# A minibinder against the helical face of an acyl carrier protein

The surface this binder covers is a largely helical patch on an acyl carrier protein from Bacteroidota, where a strip of hydrophobic side chains runs between acidic and small polar residues. The binder is a helical miniprotein of 68 residues. Every complex described here is a model, and every binding outcome is a prediction drawn from those models.

Target sequence: MERNELLNEFKTRLRPYVTDKEVLEDFDEQTHLTNDLHINSAHVIDVVLDVENAFDILIDDASFEKITTVGSCIDLIIEKTAEKLQ

Starting binder sequence: SLEEFVEALKSLKEERGDDPLVRAAVESFDFIEDVEENGDGDEDAREDEENARRKLRKILRILRRQEQ

Modelled complex:
Amino acid sequence: MERNELLNEFKTRLRPYVTDKEVLEDFDEQTHLTNDLHINSAHVIDVVLDVENAFDILIDDASFEKITTVGSCIDLIIEKTAEKLQ
Amino acid sequence: SLEEFVEALKSLKEERGDDPLVRAAVESFDFIEDVEENGDGDEDAREDEENARRKLRKILRILRRQEQ
């Protein structure tokens, strides 16, 4: 799956937790989930669960510190997808 | 089992009760407990319970890492 396709799918998974939809439309890889999208810390966990289910991956607790920007989340999805194929 | 979570949640509620993660952990625990007490859940309730258990485990691991 190409990176742009991952970005669009991830955006879909973020949408339920973003109040201001205009902020979501300006979305890019440097966008911060908490600072820019204003997703609270409890909802970051909901995003993680939704991503695990959508991409059929496991995101361990050591990886949670990497969940900062859209780009870091996409990198993590790619990483965990590669790990499950082993 | 819910018993493994009880002591951790009690301590967190007393120390960090205003923390949104702690509130989310308590909500997840209460949901799991409610589903288990009502015992005759359909397949959707079982899936929701499993998601709540996954959420609770992740939150507790995050909170424990923060204490280090």

The target's strip consists of Ile45, Val48, Leu49 and Phe64. Its Asp46, Glu52, Asp61 and Glu65 form an acidic rim, and its Ser41 and Ala42 lie at one edge. The binder lays its third helix along the strip, from Arg54 to Arg65, while Leu21 reaches over from its second helix. Each candidate is compared with the reference, meaning the best design so far.

## The binder's periphery

The first candidate swaps binder Gln66 to Arg, near the end of helix 3, where the glutamine has no lasting contact with the target. This variant is annotated as lowering predicted affinity. The model cannot place it reliably on the target, so there are no contacts to explain the loss, and the starting design remains the reference.

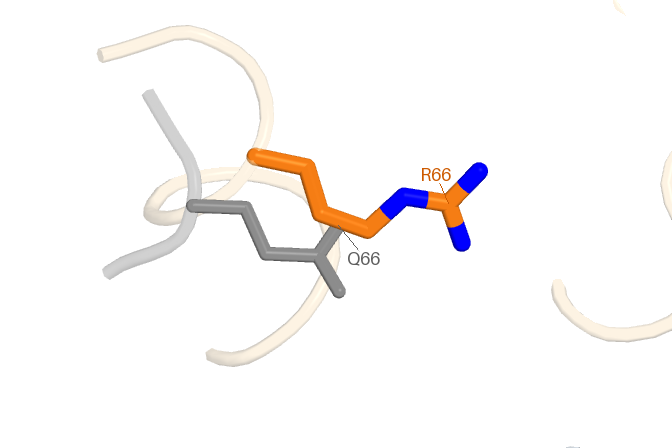
Binder Gln66 to Arg, with the old side chain in gray and the new one in orange; target residues, blue in these close-ups, are too distant to be drawn here. In every panel, a dashed line is a polar contact in that particular model; the description keeps to bonds found in a majority of the models.

The next swap is Glu7 to Arg, a charge reversal on binder helix 1 at a residue that does not engage the target. The predicted verdict is essentially unchanged binding. The arginine finds no partner either, which probably explains the indifference, and the swap is not kept.

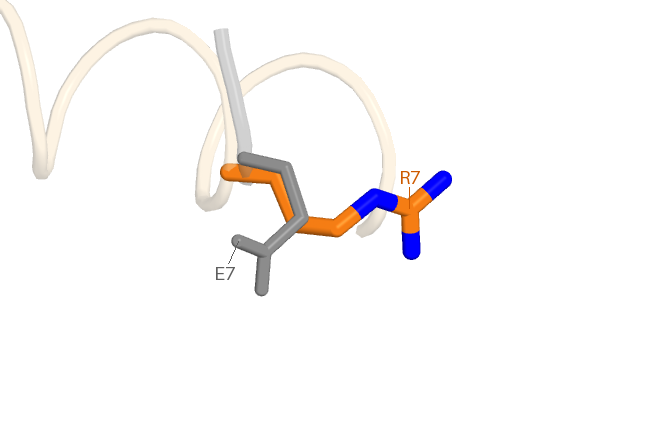
Binder Glu7 to Arg, with no target residue near enough to draw.

## Helix 3 along the acidic rim

One candidate combines Lys55 to Gly, Arg61 to Glu and Arg65 to Lys. In the reference, binder Lys55 forms a salt bridge with target Asp46 and leans on Leu49. Both arginines lie against target Asp61, with Arg65 also reaching Ala62. When binding is modelled, the result is a large loss relative to the reference. No dependable pose emerges. Removing a salt bridge and putting a carboxylate beside target Asp61 are both plausible causes, but they cannot be separated here.

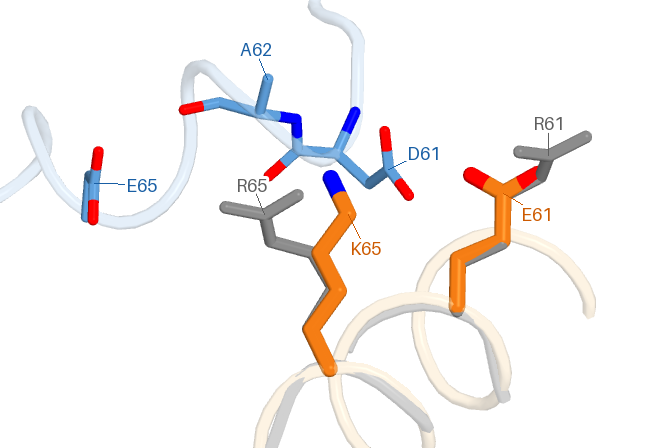
Binder Arg65 to Lys and Arg61 to Glu, laid onto the reference pose beside target Asp61, Ala62 and Glu65.

Another set on this helix is Lys58 to Glu, Ile59 to Met, Arg61 to His and Arg65 to Lys. Binder Lys58 stretches across target Val48, Leu49 and Phe64, pairs with Glu52, and hydrogen-bonds to the backbone of the target's Ile59. The binder's own Ile59 meets target Ile45, and the arginines sit at target Asp61 as before. The variant is annotated as sharply lowering predicted affinity, and its placement is uncertain. My main suspect is the charge reversal at position 58, since glutamate should repel target Glu52 and cannot donate that hydrogen bond, though the other swaps may contribute.

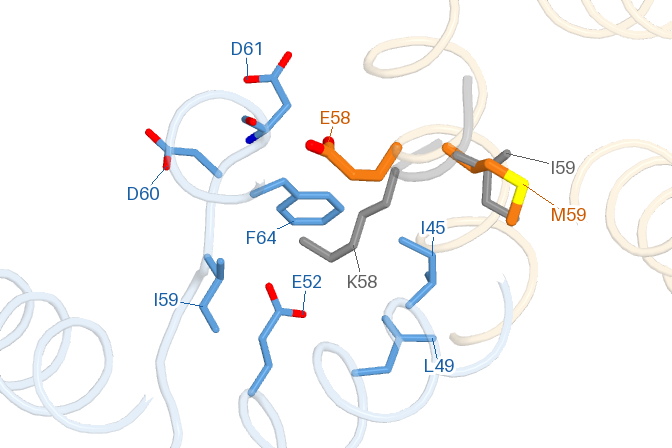
Binder Lys58 to Glu and Ile59 to Met, laid onto the reference pose among target Ile45, Leu49, Glu52, Ile59, Asp61 and Phe64.

## The connecting loop and helix 2

Gly41 to Ala adds a methyl group in the binder loop before helix 3, where the glycine makes no steady contact with the target. The computed verdict is about the same binding. The alanine also stays out of the interface, and the loop appears to tolerate it. The reference keeps its glycine.

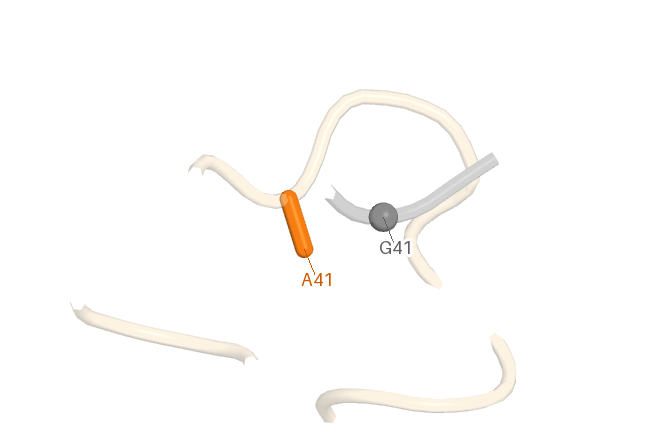
Binder Gly41 to Ala, with no target residue within drawing distance.

On binder helix 2, Ala24 to Tyr replaces a side chain that just grazes target Ala42. Modelled binding falls far below that of the reference, and the variant has no trustworthy docked position. The likely reason is steric: where a methyl group already reaches the target, there may be no room for an aromatic ring.

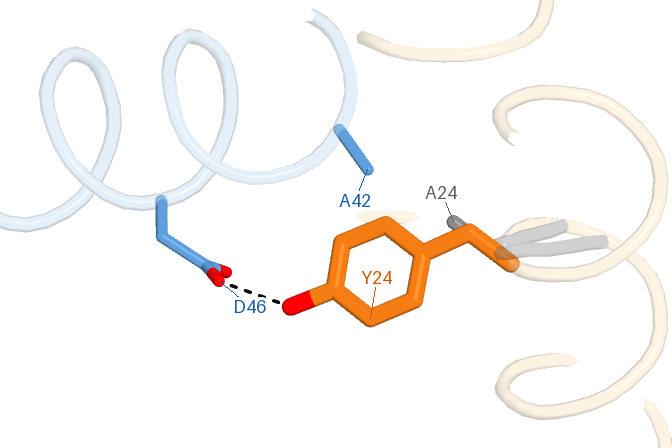
Binder Ala24 to Tyr, shown with target Ala42 and Asp46.

## The rim and the hydrophobic strip

Now Arg65 to Lys is made alone, at the binder residue that rests on target Asp61 and Ala62. It is annotated as roughly preserving predicted affinity. The lysine trades those contacts for a salt bridge with target Glu65, while binder Leu21 picks up target Ala42 and binder Lys58 picks up target Ile45. The exchange seems to be an even one, which suggests that this swap was not by itself behind the earlier combined losses. It is not carried forward.

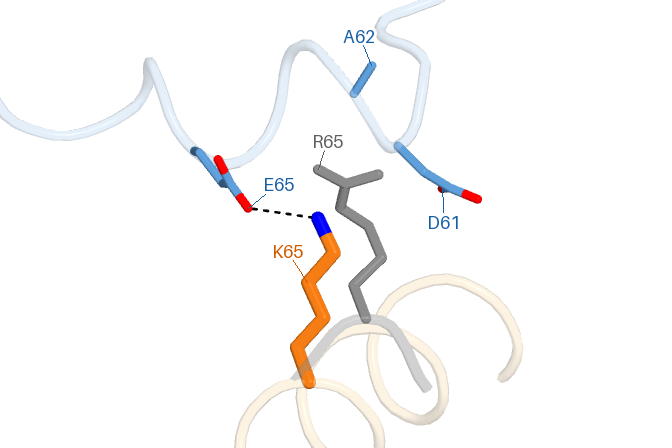
Binder Arg65 to Lys, shown with target Asp61, Ala62 and Glu65.

The following candidate carries Leu21 to Tyr, Lys58 to Glu, Ile59 to Pro and Arg61 to Tyr. Binder Leu21 touches target Ser41, Lys58 spans the strip to target Glu52, and binder Ile59 and Arg61 meet target Ile45 and Asp61 respectively. The verdict is greatly reduced predicted binding, with no convincing arrangement of the complex. The charge reversal is again suspect, and a proline would be expected to distort the main binding helix, but neither is tested alone.

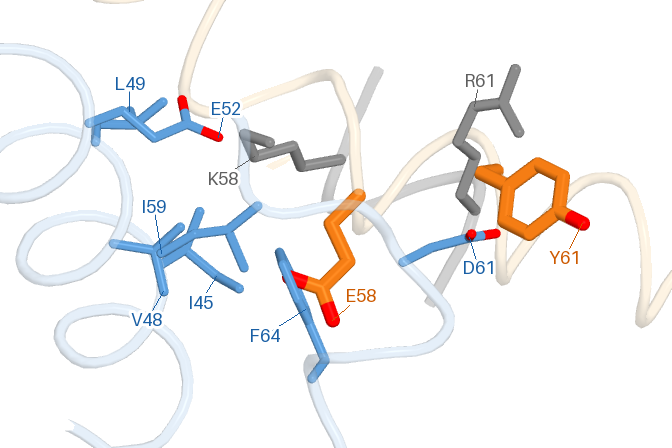
Binder Arg61 to Tyr and Lys58 to Glu, laid onto the reference pose near target Val48, Leu49, Glu52, Asp61 and Phe64.

Leu21 to Gln, Arg54 to Ser and Arg61 to Asn come together next. Binder Arg54 lies over target Leu49, forms a salt bridge with Glu52 and hydrogen-bonds to Asn53; binder Leu21 and Arg61 touch target Ser41 and Asp61. In computed binding, the result is a heavy loss against the reference. The pose is unresolved, so I can only infer that neutral polar residues fail to replace the nonpolar surface and positive charge that suit this patch.

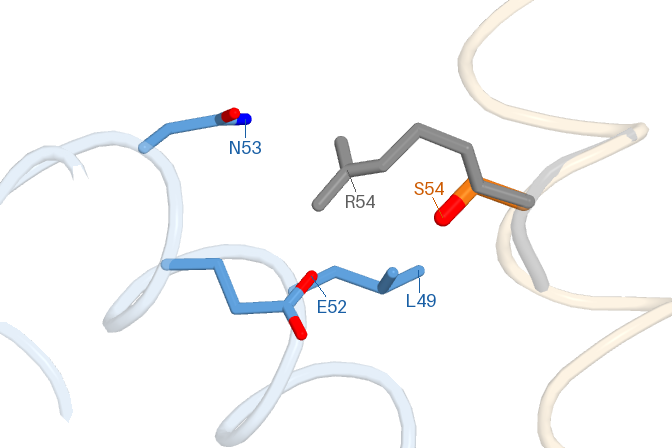
Binder Arg54 to Ser, laid onto the reference pose with target Leu49, Glu52 and Asn53.

Phe5 to Gln, Pro20 to Asp and Asn51 to His put a swap in each binder helix. Phe5 has no regular target contact, Pro20 brushes target Ser41 and Ala42, and Asn51 skims target Leu49 and Asn53. This variant is annotated as enhancing predicted affinity, and all three swaps enter the reference.

Binder His51 now hydrogen-bonds to target Asp46 and sits against Leu49. Binder Gln5 stays out of contact, and Asp20 only grazes target Asn40, Ser41 and Ala42. Elsewhere, binder Ala24 settles onto target Ala42 and Lys55 onto target Asp46, while binder Ile62 leaves target Ile45. Histidine offers an attractive explanation, because its ring can cover a leucine while bonding to a carboxylate, but the gain belongs to the set.

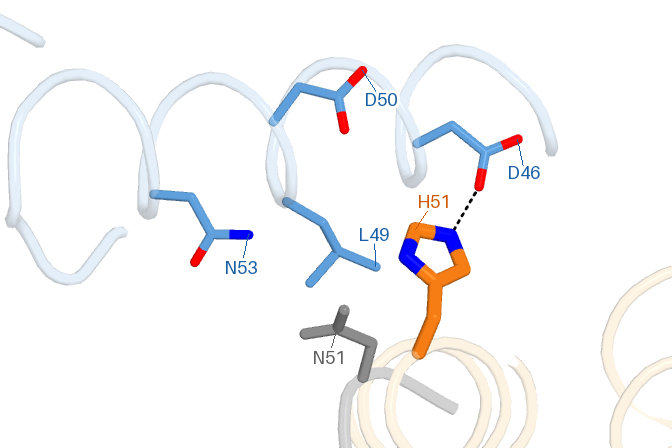
Binder Asn51 to His, shown with target Asp46, Leu49, Asp50 and Asn53.

## The first half of helix 3

Asp48 to Ala removes a negative charge from the binder, a turn before His51, at a position with no stable target contact. The verdict from the model is binding about level with the reference. The alanine makes no contact either, so this charge is probably too remote from the rim to matter much. The aspartate stays.

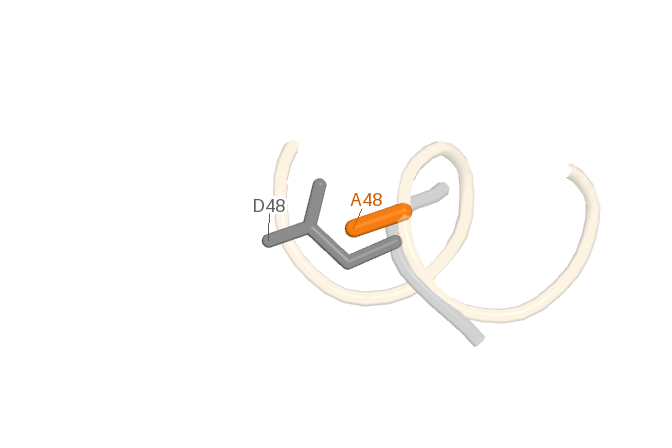
Binder Asp48 to Ala, with no target residue close enough to appear.

Lys55 to Ile changes a binder residue that by now lies against target Ile45, Asp46 and Leu49 and forms a salt bridge with that aspartate. Predicted binding to the target shows a large loss, and the model no longer settles on a pose. Because this swap is made alone, it speaks directly to the value of the lysine. Its methylenes probably serve the hydrophobic strip while its amine serves the rim, and a short, branched isoleucine cannot do both.

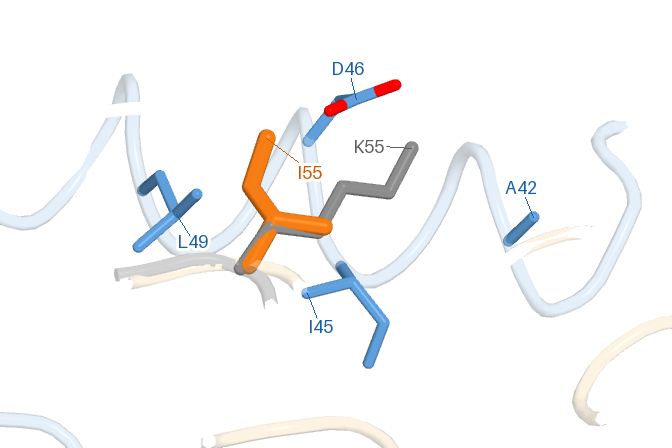
Binder Lys55 to Ile, laid onto the reference pose with target Ala42, Ile45, Asp46 and Leu49.

## The edge at target Ser41 and Ala42

Here the swaps are Asp20 to Glu, Leu21 to Thr and Ile62 to Met. Binder Asp20 lightly touches this edge, Leu21 contacts target Ser41 and Ile45, and Ile62 rests on target Phe64. The variant is annotated as strongly lowering predicted affinity and cannot be positioned with confidence. A poorer hydrophobic fit at binder position 21 or 62 is a reasonable guess, though no single swap can be blamed.

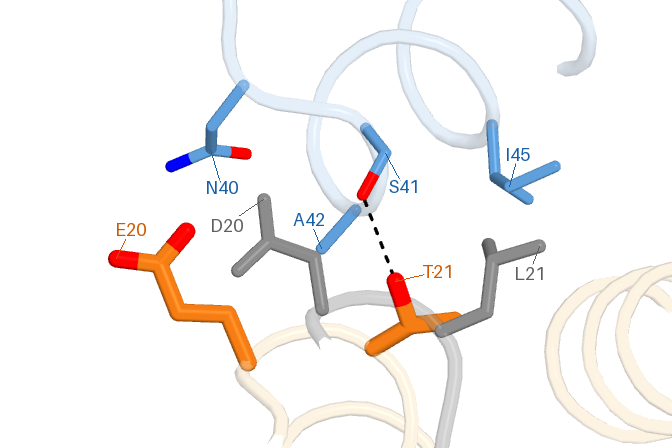
Binder Leu21 to Thr and Asp20 to Glu, shown with target Asn40, Ser41, Ala42 and Ile45.

Ala24 to Gly removes the binder methyl group that now presses on target Ala42. The verdict is improved predicted binding, and the glycine joins the reference. It makes only glancing contact with that alanine, but binder Lys58 and Arg61 both gain salt bridges to target Asp61. Taken with the tyrosine result, this suggests that less bulk here lets the binder seat itself better, with the benefit appearing along helix 3.

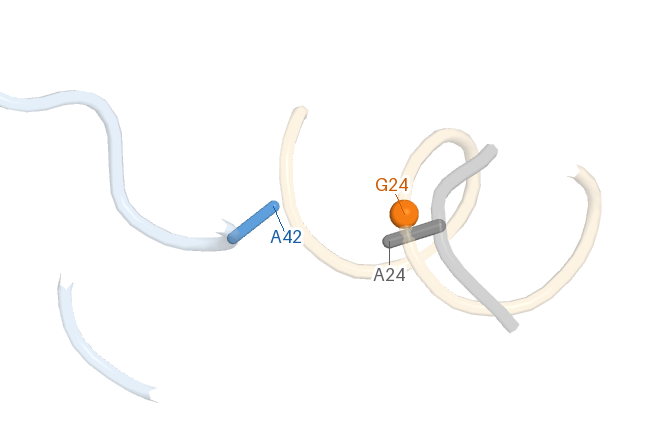
Binder Ala24 to Gly, shown with target Ala42.

## Around target Asp61, Phe64 and Glu65

The next candidate combines Leu21 to Trp, His51 to Leu, Lys58 to Tyr and Ile62 to Leu. Binder Leu21 touches target Ser41, Ile45 and Phe64, His51 engages target Asp46 and Leu49, and Ile62 meets target Asp61 and Phe64. Binder Lys58 crosses target Ile45, Val48 and Leu49, pairs with Glu52 and Asp61, and bonds to the backbone of target Ile59. When binding is computed, the result is a steep loss relative to the reference, without a reliable pose. Lost polar partners and crowding by the new rings could each contribute.

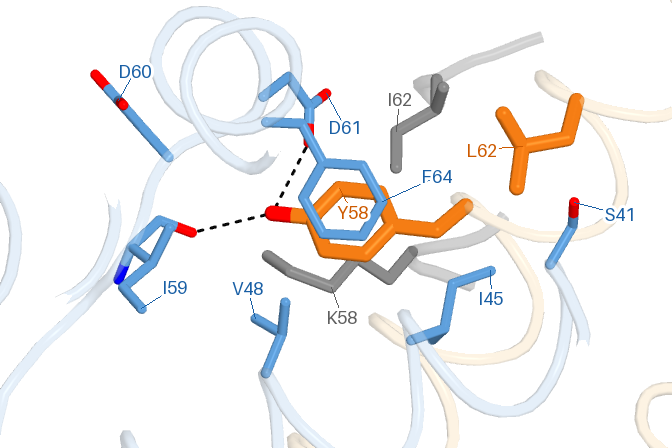
Binder Lys58 to Tyr and Ile62 to Leu, among target Ile45, Val48, Ile59, Asp61 and Phe64.

Arg65 to Leu returns to the binder arginine that lies on target Asp61 and Ala62. It is annotated as raising predicted affinity and is carried forward. The leucine keeps contact with target Asp61, while binder Lys58 loses its salt bridge to target Glu52, so the contacts do not readily explain the gain. Since arginine and lysine fared alike and leucine does better, this position may need only an aliphatic, helix-friendly side chain.

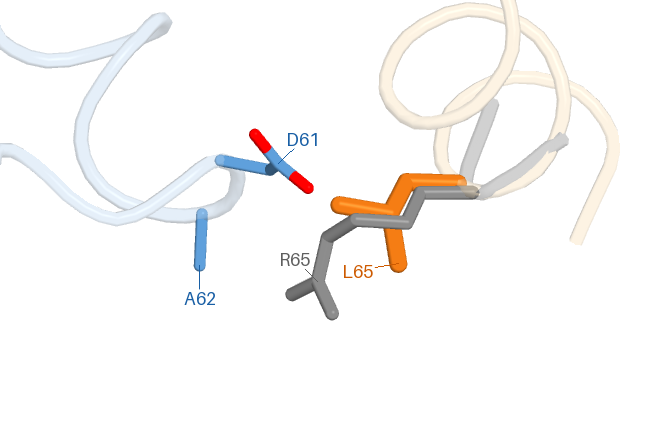
Binder Arg65 to Leu, shown with target Asp61 and Ala62.

Val26 to Ala and Glu37 to Arg on binder helix 2 are combined with Ala45 to Glu and Gln66 to Arg on helix 3. Gln66 just reaches target Phe64, and the others have no persistent target contact. The modelled verdict is improved binding, and all four swaps are kept. Binder Arg66 forms a salt bridge with target Glu65, while the other new residues remain outside the interface. That bridge may help, but Gln66 to Arg alone lowered predicted binding in the starting design. Any benefit presumably depends on the accompanying or earlier swaps.

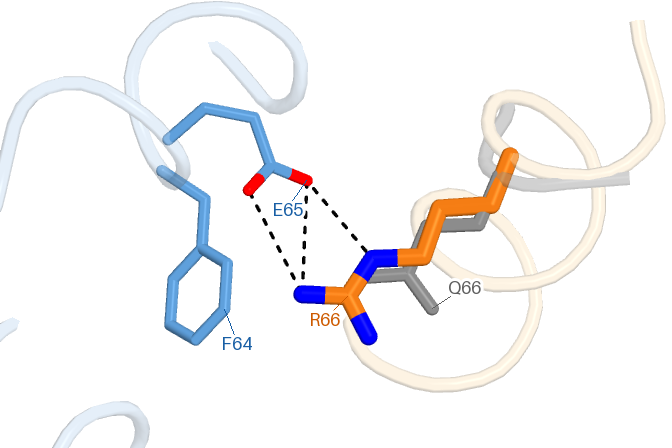
Binder Gln66 to Arg, shown with target Phe64 and Glu65.

## The whole interface

This last candidate is the best of the run, with a confidently modelled interface and predicted binding far better than at the start. It carries Phe5 to Gln, Pro20 to Asp, Ala24 to Gly, Val26 to Ala, Glu37 to Arg, Ala45 to Glu, Asn51 to His, Arg65 to Leu and Gln66 to Arg.

Final binder sequence: SLEEQVEALKSLKEERGDDDLVRGAAESFDFIEDVERNGDGDEDEREDEEHARRKLRKILRILRLREQ

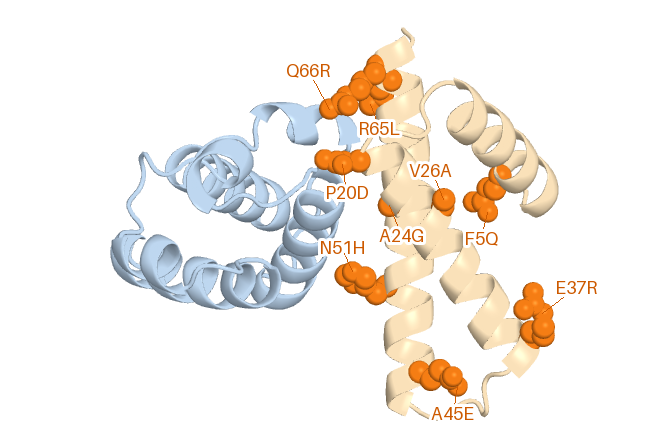
The final complex, with the target in pale blue, the binder in pale orange and the side chains that differ from the start as orange spheres.

The predictions favor a helix whose long, basic side chains cover the hydrophobic strip and reach the acidic rim. Binder Arg54 pairs with target Glu52, Lys55 with target Asp46, Lys58 and Arg61 with target Asp61 and, in this background, Arg66 with target Glu65. Binder His51 adds a hydrogen bond to target Asp46 and cover for Leu49. The evidence is most direct for Lys55, as the case for the others rests on contacts and combined swaps.

The models also favor medium-sized aliphatic residues: binder Leu21 against target Ser41, Ile45 and Phe64, binder Ile59 on target Ile45, Ile62 on target Phe64, and Leu65 beside target Asp61 and Ala62. Opposite target Ala42, glycine fares best of the residues tried at binder position 24. The predictions argue against bulk there and against trading Lys55 for a branched hydrophobe. More tentatively, they disfavor acids at binder positions 58 and 61, polar or aromatic replacements for Leu21, and proline within the binding helix.